# Side-chain replacements in a minibinder against a nuclear transport factor 2 family protein

The target is a bacterial nuclear transport factor 2 family protein.

Target sequence: MAWYKSTPATTKGRGPMKLKHLLALAVLTTCAWAQNTASARAEDEAAIRKAALDYVEGWYEGNGDRMQAAVHPSLAKRIARTDAATGKTQLQELSAEQLVKYTRDGGGKKTPPAEQVKDVKILDIFQNAATVRAEMAGWVDYMHLAKVDGQWRIVNVLWATKPKK

Starting binder sequence: MEDELTDEERAQLERLLRRHKKRIERRARERAAQGPLTPADVKDFQNSEEFFEAMAAANKAFPNRDFSDAFFQFADRVTEIFEEVAAEQ

Computed backbone of the complex, before any changes:
């Protein structure tokens, strides 16, 4: 007489992961990536701002060591100048070495503290490159920064003087 | 144009040129002994001790707002002295 049903034994195995557990894991993973991205961006912004301010404040202070820390040794600082008599335009260049020396010699210390302008704006950050606009008392510096060996440094400056009043 | 200097700035520029001219001319003659100038030689001069000393003096002599006008006009005049003297040799 075959009256015994094959009743399954109590299952001890793990069931499939429930949809709410999969959604919870996906949310946690997404939040961790967002936090890591925001932290890395904030660190880059702080380092870029510090480099730009070391350049700006180093100039006004006559602190050549601070200027040297802000700029890459291969810095190219350029201004386009037009000769009024001939109408010809030339690019005039300053190297990192020249800028550090002129800073150390106190060129920026001639600007009285009340007249100093130190307006730093990060225009864009893309991977290991950044663009900054630094307004100073007598001119504007458009800076390119690069992250080189883990440090943000100024590698190019294109600048222009403000009109005389 | 931003190139226009006051009479005082112009007089100071000429004083600086007179002060530094002989050192720049000596360097130009020393370079000219090695052959014709290339564009790289002008850049090498602009990184020289003689150029730095001249430009440091100009940086001290002019107000920082004139750094772009009088300073860079002086840089041009110093470079022209180097080029002209080196070309004459």
């Amino acid at each position: 007489m075959a009256w015994y049903k094959s009743t399954p034994a109590t299952t001890k195995g793990r069931g499939p992961m429930k949809l709410k557990h999969l959604l919870a894991l996906a949310v946690l993973t997404t939040c961790a990536w967002a936090q890591n991205t925001a932290s890395a961006r904030a660190e880059d912004e702080a380092a870029i701002r510090k480099a730009a301010l070391d350049y700006v404040e180093g100039w006004y202070e006559g602190n050549g060591d601070r200027m040297q820390a802000a700029v890459h040794p291969s810095l190219a600082k350029r201004i386009a100048r037009t000769d009024a008599a001939t109408g010809k335009t030339q690019l005039q260049e300053l190297s990192a070495e020249q800028l550090v020396k002129y800073t150390r010699d106190g060129g920026g210390k001639k600007t009285p503290p009340a007249e100093q302008v130190k307006d730093v704006k990060i225009l864009d950050i893309f991977q290991n490159a950044a663009t900054v606009r630094a307004e100073m008392a007598g001119w504007v510096d458009y800076m390119h920064l690069a992250k080189v060996d883990g440090q943000w440094r100024i590698v190019n400056v294109l600048w222009a003087t403000k009109p005389k009043k | 144009m931003e190139d226009e200097l006051t009479d005082e700035e112009r007089a100071q520029l000429e004083r600086l040129l007179r002060r530094h001219k002989k050192r720049i001319e000596r360097r130009a003659r020393e370079r000219a002994a090695q052959g014709p100038l290339t564009p790289a030689d002008v850049k090498d001069f602009q990184n020289s001790e003689e150029f730095f000393e001249a430009m440091a003096a100009a940086n001290k002599a002019f107000p920082n707002r004139d750094f772009s006008d009088a300073f860079f006009q002086f840089a041009d005049r110093v470079t022209e002295i180097f080029e002209e003297v080196a070309a004459e040799q």

All structures and effects on binding described here are computed predictions, not laboratory measurements.

## Proline 39 to glutamine and serine 68 to proline

In the starting binder, the first baseline, Pro39 in helix 2 has no stable target contact, and Ser68 in helix 4 grazes target Arg81. Modeling suggests that the double mutant gains affinity, and it becomes the baseline. The binder shifts, and Pro68 rests against target Trp139, Trp159 and Thr161, while Gln39 remains unengaged. Packing of the proline ring on aromatic surfaces is the likelier cause, although neither replacement is tested alone.

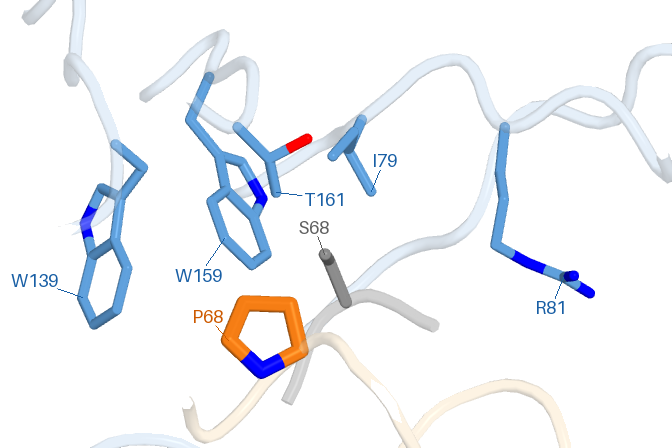
Serine 68 (gray) to proline (orange), with target Ile79, Arg81, Trp139, Trp159 and Thr161 (blue). Each close-up shows one of several predicted models, with close polar atoms joined by dashes; a bond that most other predictions lack is treated as absent in the text.

## Glutamine 46 to serine and alanine 56 to serine

Binder Gln46 in helix 2 makes a backbone hydrogen bond to target Gln98, and Ala56 in helix 3 brushes target Asp105. This mutant is predicted to bind about as effectively as the baseline, which stands. In a shifted pose, Ser46 keeps the backbone bond and Ser56 hydrogen-bonds to Asp105, but binder Phe67 leaves target Tyr102. Gains and losses may cancel.

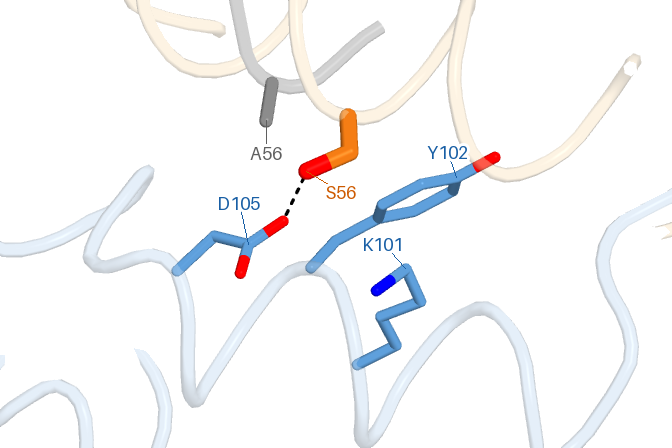
Alanine 56 to serine, with target Lys101, Tyr102 and Asp105.

## Aspartate 3 to tryptophan and phenylalanine 52 to tryptophan

Binder loop residue Asp3 skims target Lys164, while Phe52 in helix 3 lies against target Gln98, Lys101 and Tyr102. The mutant's computed affinity comes out far behind the baseline, and it is dropped. No reliable complex emerges. Tryptophan may be too bulky at position 52, but the two effects cannot be separated.

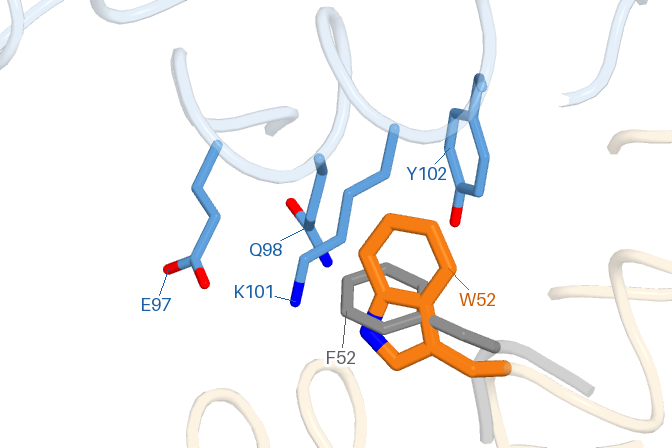
Phenylalanine 52 to tryptophan, with target Glu97, Gln98, Lys101 and Tyr102.

## Alanine 56 to serine

Binder Ala56, in marginal contact with target Asp105, is now replaced alone. Serine greatly helps predicted binding and is carried forward. Its hydroxyl bonds to Asp105, and salt bridges form from binder Glu49 and Lys60 to target Lys101 and Asp105, respectively. A small donor appears to suit this carboxylate, and Ser46 probably masked the benefit earlier.

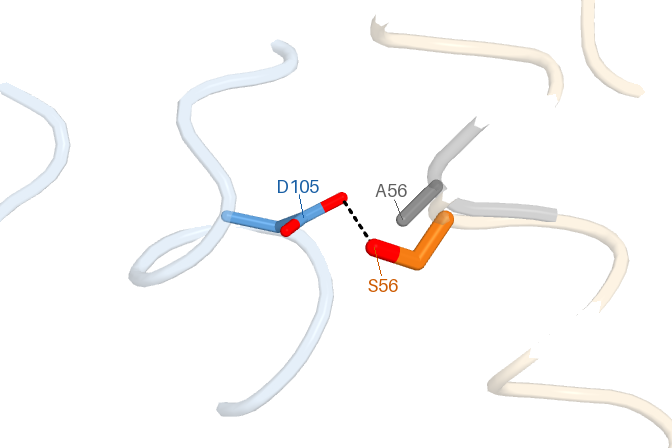
Alanine 56 to serine, with target Asp105.

## Phenylalanine 67 to methionine

Binder Phe67 in helix 4 nestles against target Trp59, Tyr102 and Gly107. With methionine, the modeled binder loses affinity, so phenylalanine stays. Met67 finds no lasting contact, and neighboring Pro68 and Phe71 lose aromatic partners. The rigid ring likely organizes this hydrophobic cluster better than a flexible chain can.

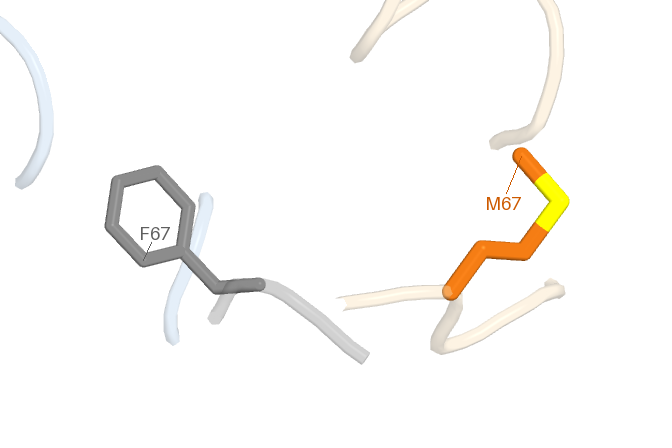
Phenylalanine 67 to methionine, with the old binder overlaid on the new pose and no target residue near enough to draw.

## Phenylalanine 71 to glutamate

Binder Phe71, one helical turn along, covers target Leu94 and Tyr102. The mutant is predicted to be a far weaker binder and is discarded. It cannot be placed confidently, plausibly because burying a carboxylate against nonpolar side chains is costly.

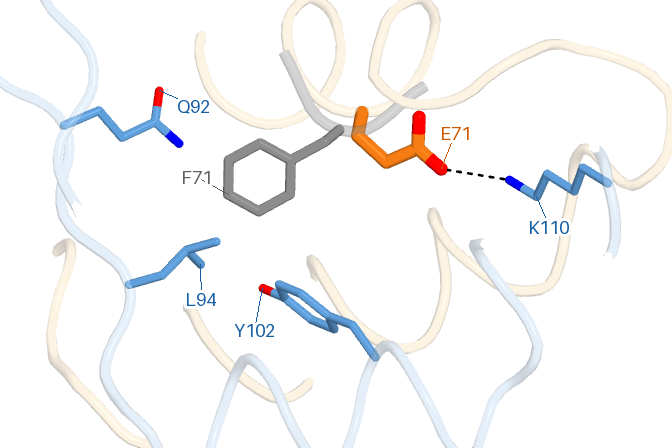
Phenylalanine 71 to glutamate, with target Gln92, Leu94, Tyr102 and Lys110.

## Phenylalanine 52 to glutamate

Binder Phe52 now contacts target Lys101, Tyr102 and Asp105. With glutamate, expected affinity falls far behind the baseline, which is retained. No dependable pose results. Despite the nearby lysine, the acid probably forfeits ring packing and repels Asp105.

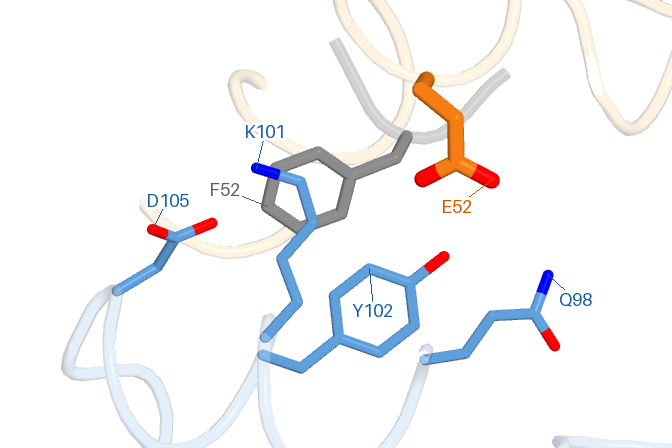
Phenylalanine 52 to glutamate, with target Gln98, Lys101, Tyr102 and Asp105.

## Phenylalanine 52 to tryptophan and proline 63 to alanine

Binder Phe52 has the same three partners, and loop residue Pro63 grazes target Lys110. The replacements severely hurt predicted binding and are rejected. The binding mode is unresolved. Tryptophan 52 is common to two such mutants, which implicates its size without isolating it.

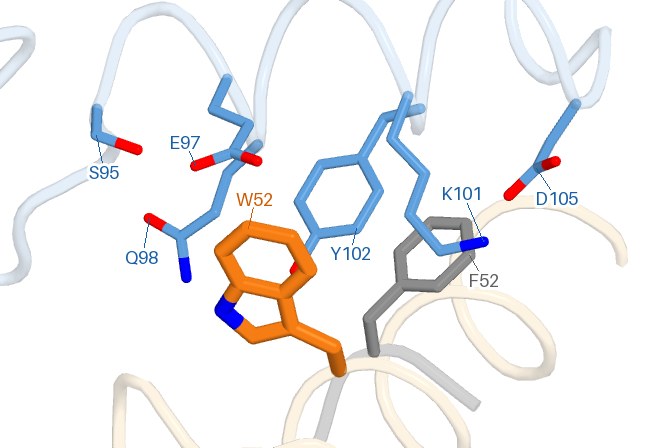
Phenylalanine 52 to tryptophan, with target residues including Gln98, Lys101, Tyr102 and Asp105.

## Lysine 43 to glutamine

Binder Lys43 in helix 2 leans on target Glu93 and forms a salt bridge with it. Modeling indicates a gain in affinity with glutamine, which joins the baseline. Gln43 preserves the packing and hydrogen-bonds to the Glu93 backbone. A neutral amide bonded to this strand may be worth more than an ion pair that competes with water.

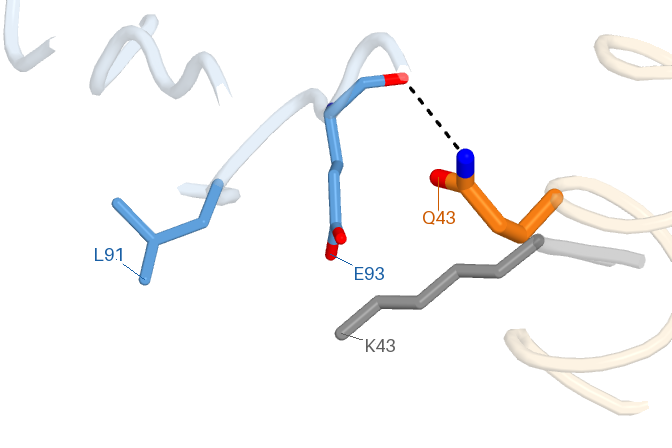
Lysine 43 to glutamine, with target Leu91 and Glu93.

## Lysine 60 to histidine and aspartate 66 to serine

Binder Lys60 in helix 3 pairs with target Asp105, and loop residue Asp66 brushes target Lys110. The mutant is computed to be about as effective a binder and is not adopted. His60 loses the salt bridge, Ser66 stays peripheral, and binder Asp69 gains a bridge to target Lys164, perhaps compensating.

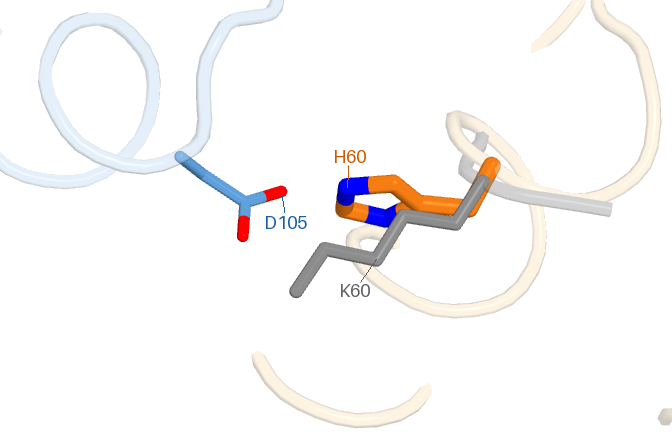
Lysine 60 to histidine, with target Asp105.

## Arginine 65 to valine

Binder loop residue Arg65 makes a backbone hydrogen bond to target Lys110. The mutant's predicted affinity comes out far behind, leaving the baseline unchanged. That bond disappears, as does the bridge from binder Glu49 to target Lys101. The beta-branched valine may disfavor the loop conformation needed here.

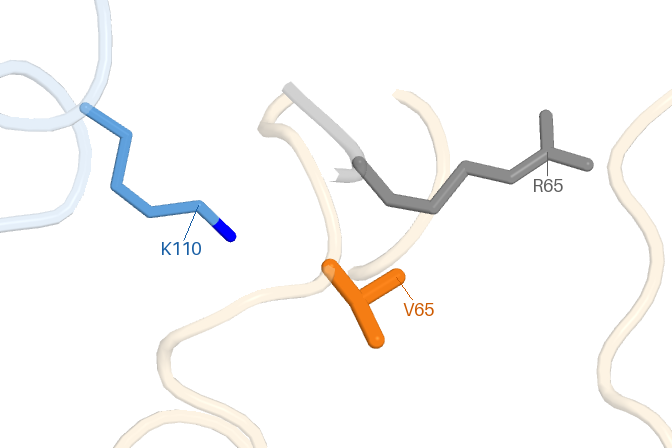
Arginine 65 to valine, with target Lys110.

## Phenylalanine 52 to glutamate and proline 68 to alanine

Binder Phe52 meets target Lys101, Tyr102 and Asp105, while Pro68 meets target Trp139, Trp159 and Thr161. Replacing both sharply hurts modeled binding, and neither change is kept. No credible complex forms. Glutamate 52 does this alone, so the effect of alanine is unknown.

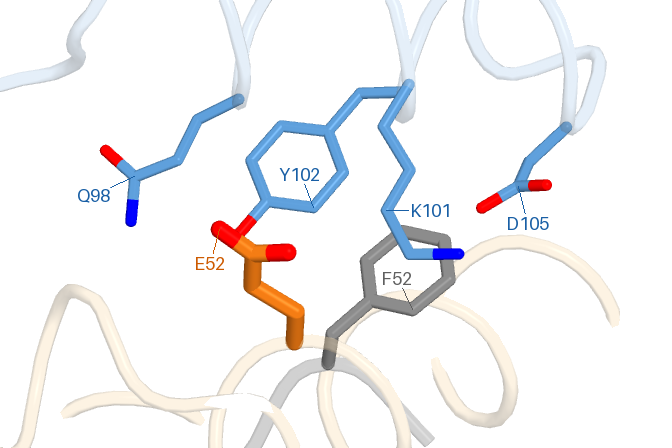
Phenylalanine 52 to glutamate in the double mutant, with target Gln98, Lys101, Tyr102 and Asp105.

## Phenylalanine 52 to tyrosine

This replacement adds a hydroxyl to the binder ring beside target Lys101, Tyr102 and Asp105. Modeling suggests a large loss of affinity, so Phe52 remains. Tyr52 hydrogen-bonds to Asp105, but binder Phe71 loses target Tyr102 and binder Asn47 loses target Gln98. Accommodating the hydroxyl seems to cost more in packing than the bond returns.

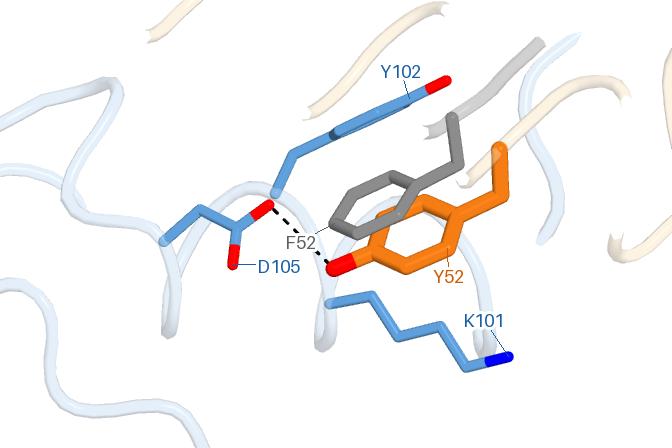
Phenylalanine 52 to tyrosine, with target Lys101, Tyr102 and Asp105.

## Phenylalanine 62 to leucine and arginine 65 to glycine

Both binder loop residues make backbone hydrogen bonds to target Lys110. The mutant is predicted to be a stronger binder and becomes the baseline. Gly65 keeps its bond, whereas Leu62 scarcely reaches Lys110. Binder Gln46 gains a hydrogen bond to target Gln92, and Asp69 a salt bridge to target Lys164. Glycine may permit a loop geometry that valine resists, although leucine could also contribute.

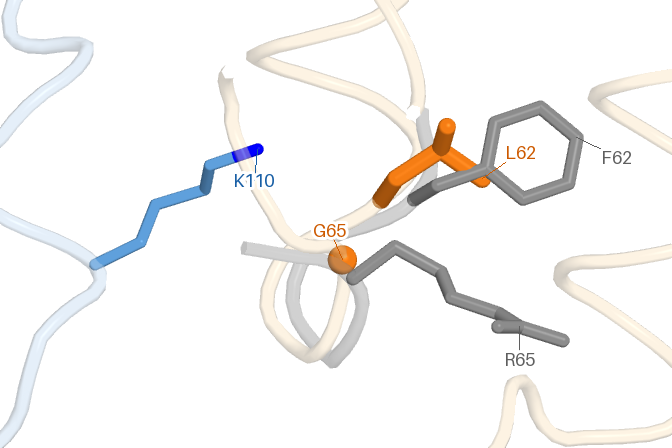
Arginine 65 to glycine and phenylalanine 62 to leucine, with target Lys110.

## Glutamine 46 to serine

Binder Gln46 now bonds to target Gln92 as well as Gln98. The mutant's computed affinity trails the baseline by a wide margin, and glutamine is retained. Ser46 keeps only the backbone bond to Gln98, and binder Asn59 and Gly65 lose contacts with target Lys110. Serine is probably too short to reach Gln92, although its apparent earlier cost predates that bond.

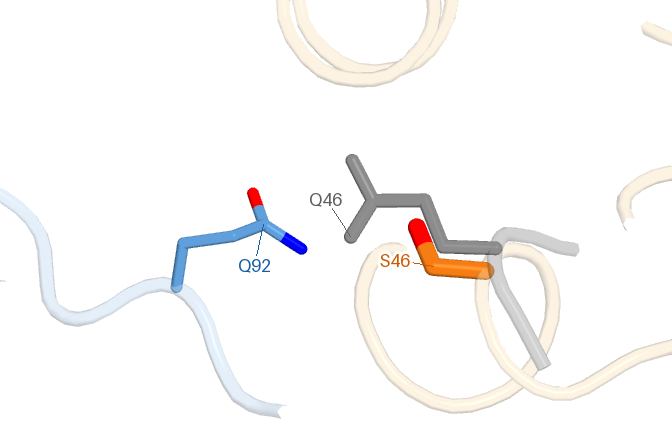
Glutamine 46 to serine, with target Gln92.

## The resulting design and the target's preferences

The best design carries Gln39, Gln43, Ser56, Leu62, Gly65 and Pro68. It is predicted to bind far better than the start, with a confidently modeled interface.

Final binder sequence: MEDELTDEERAQLERLLRRHKKRIERRARERAAQGPLTQADVQDFQNSEEFFEAMSAANKALPNGDFPDAFFQFADRVTEIFEEVAAEQ

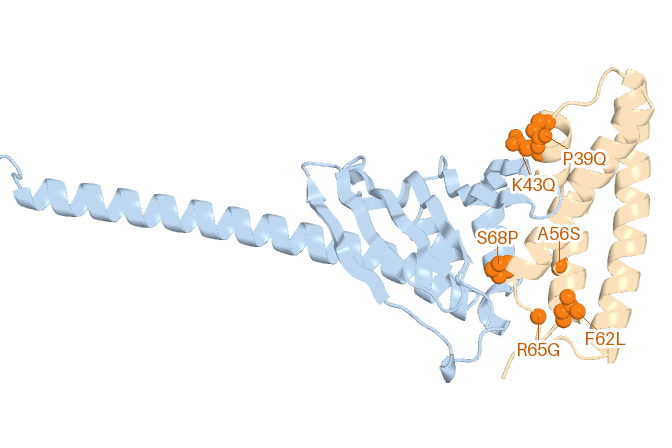
The final complex, with the target pale blue, the binder pale orange and the replaced side chains as orange spheres.

The predictions favor a hydrophobic center, with binder Phe52, Met55, Phe67 and Phe71 around target Tyr102, and binder Pro68 and Phe72 against target Trp159. Around it, they favor binder glutamines at 43 and 46, a small hydrogen-bond donor at 56 for target Asp105, and a loop whose backbone at 65 reaches target Lys110. Binder Glu49, Asp69 and Asp76 pair with target Lys101, Lys164 and Arg81, respectively, though these acids, like Met55 and Phe72, are never varied.

The predictions disfavor glutamate at binder positions 52 and 71, tyrosine and probably tryptophan at 52, methionine at 67, valine at 65 and serine at 46. An added hydrogen bond appears useful only when the aromatic packing survives.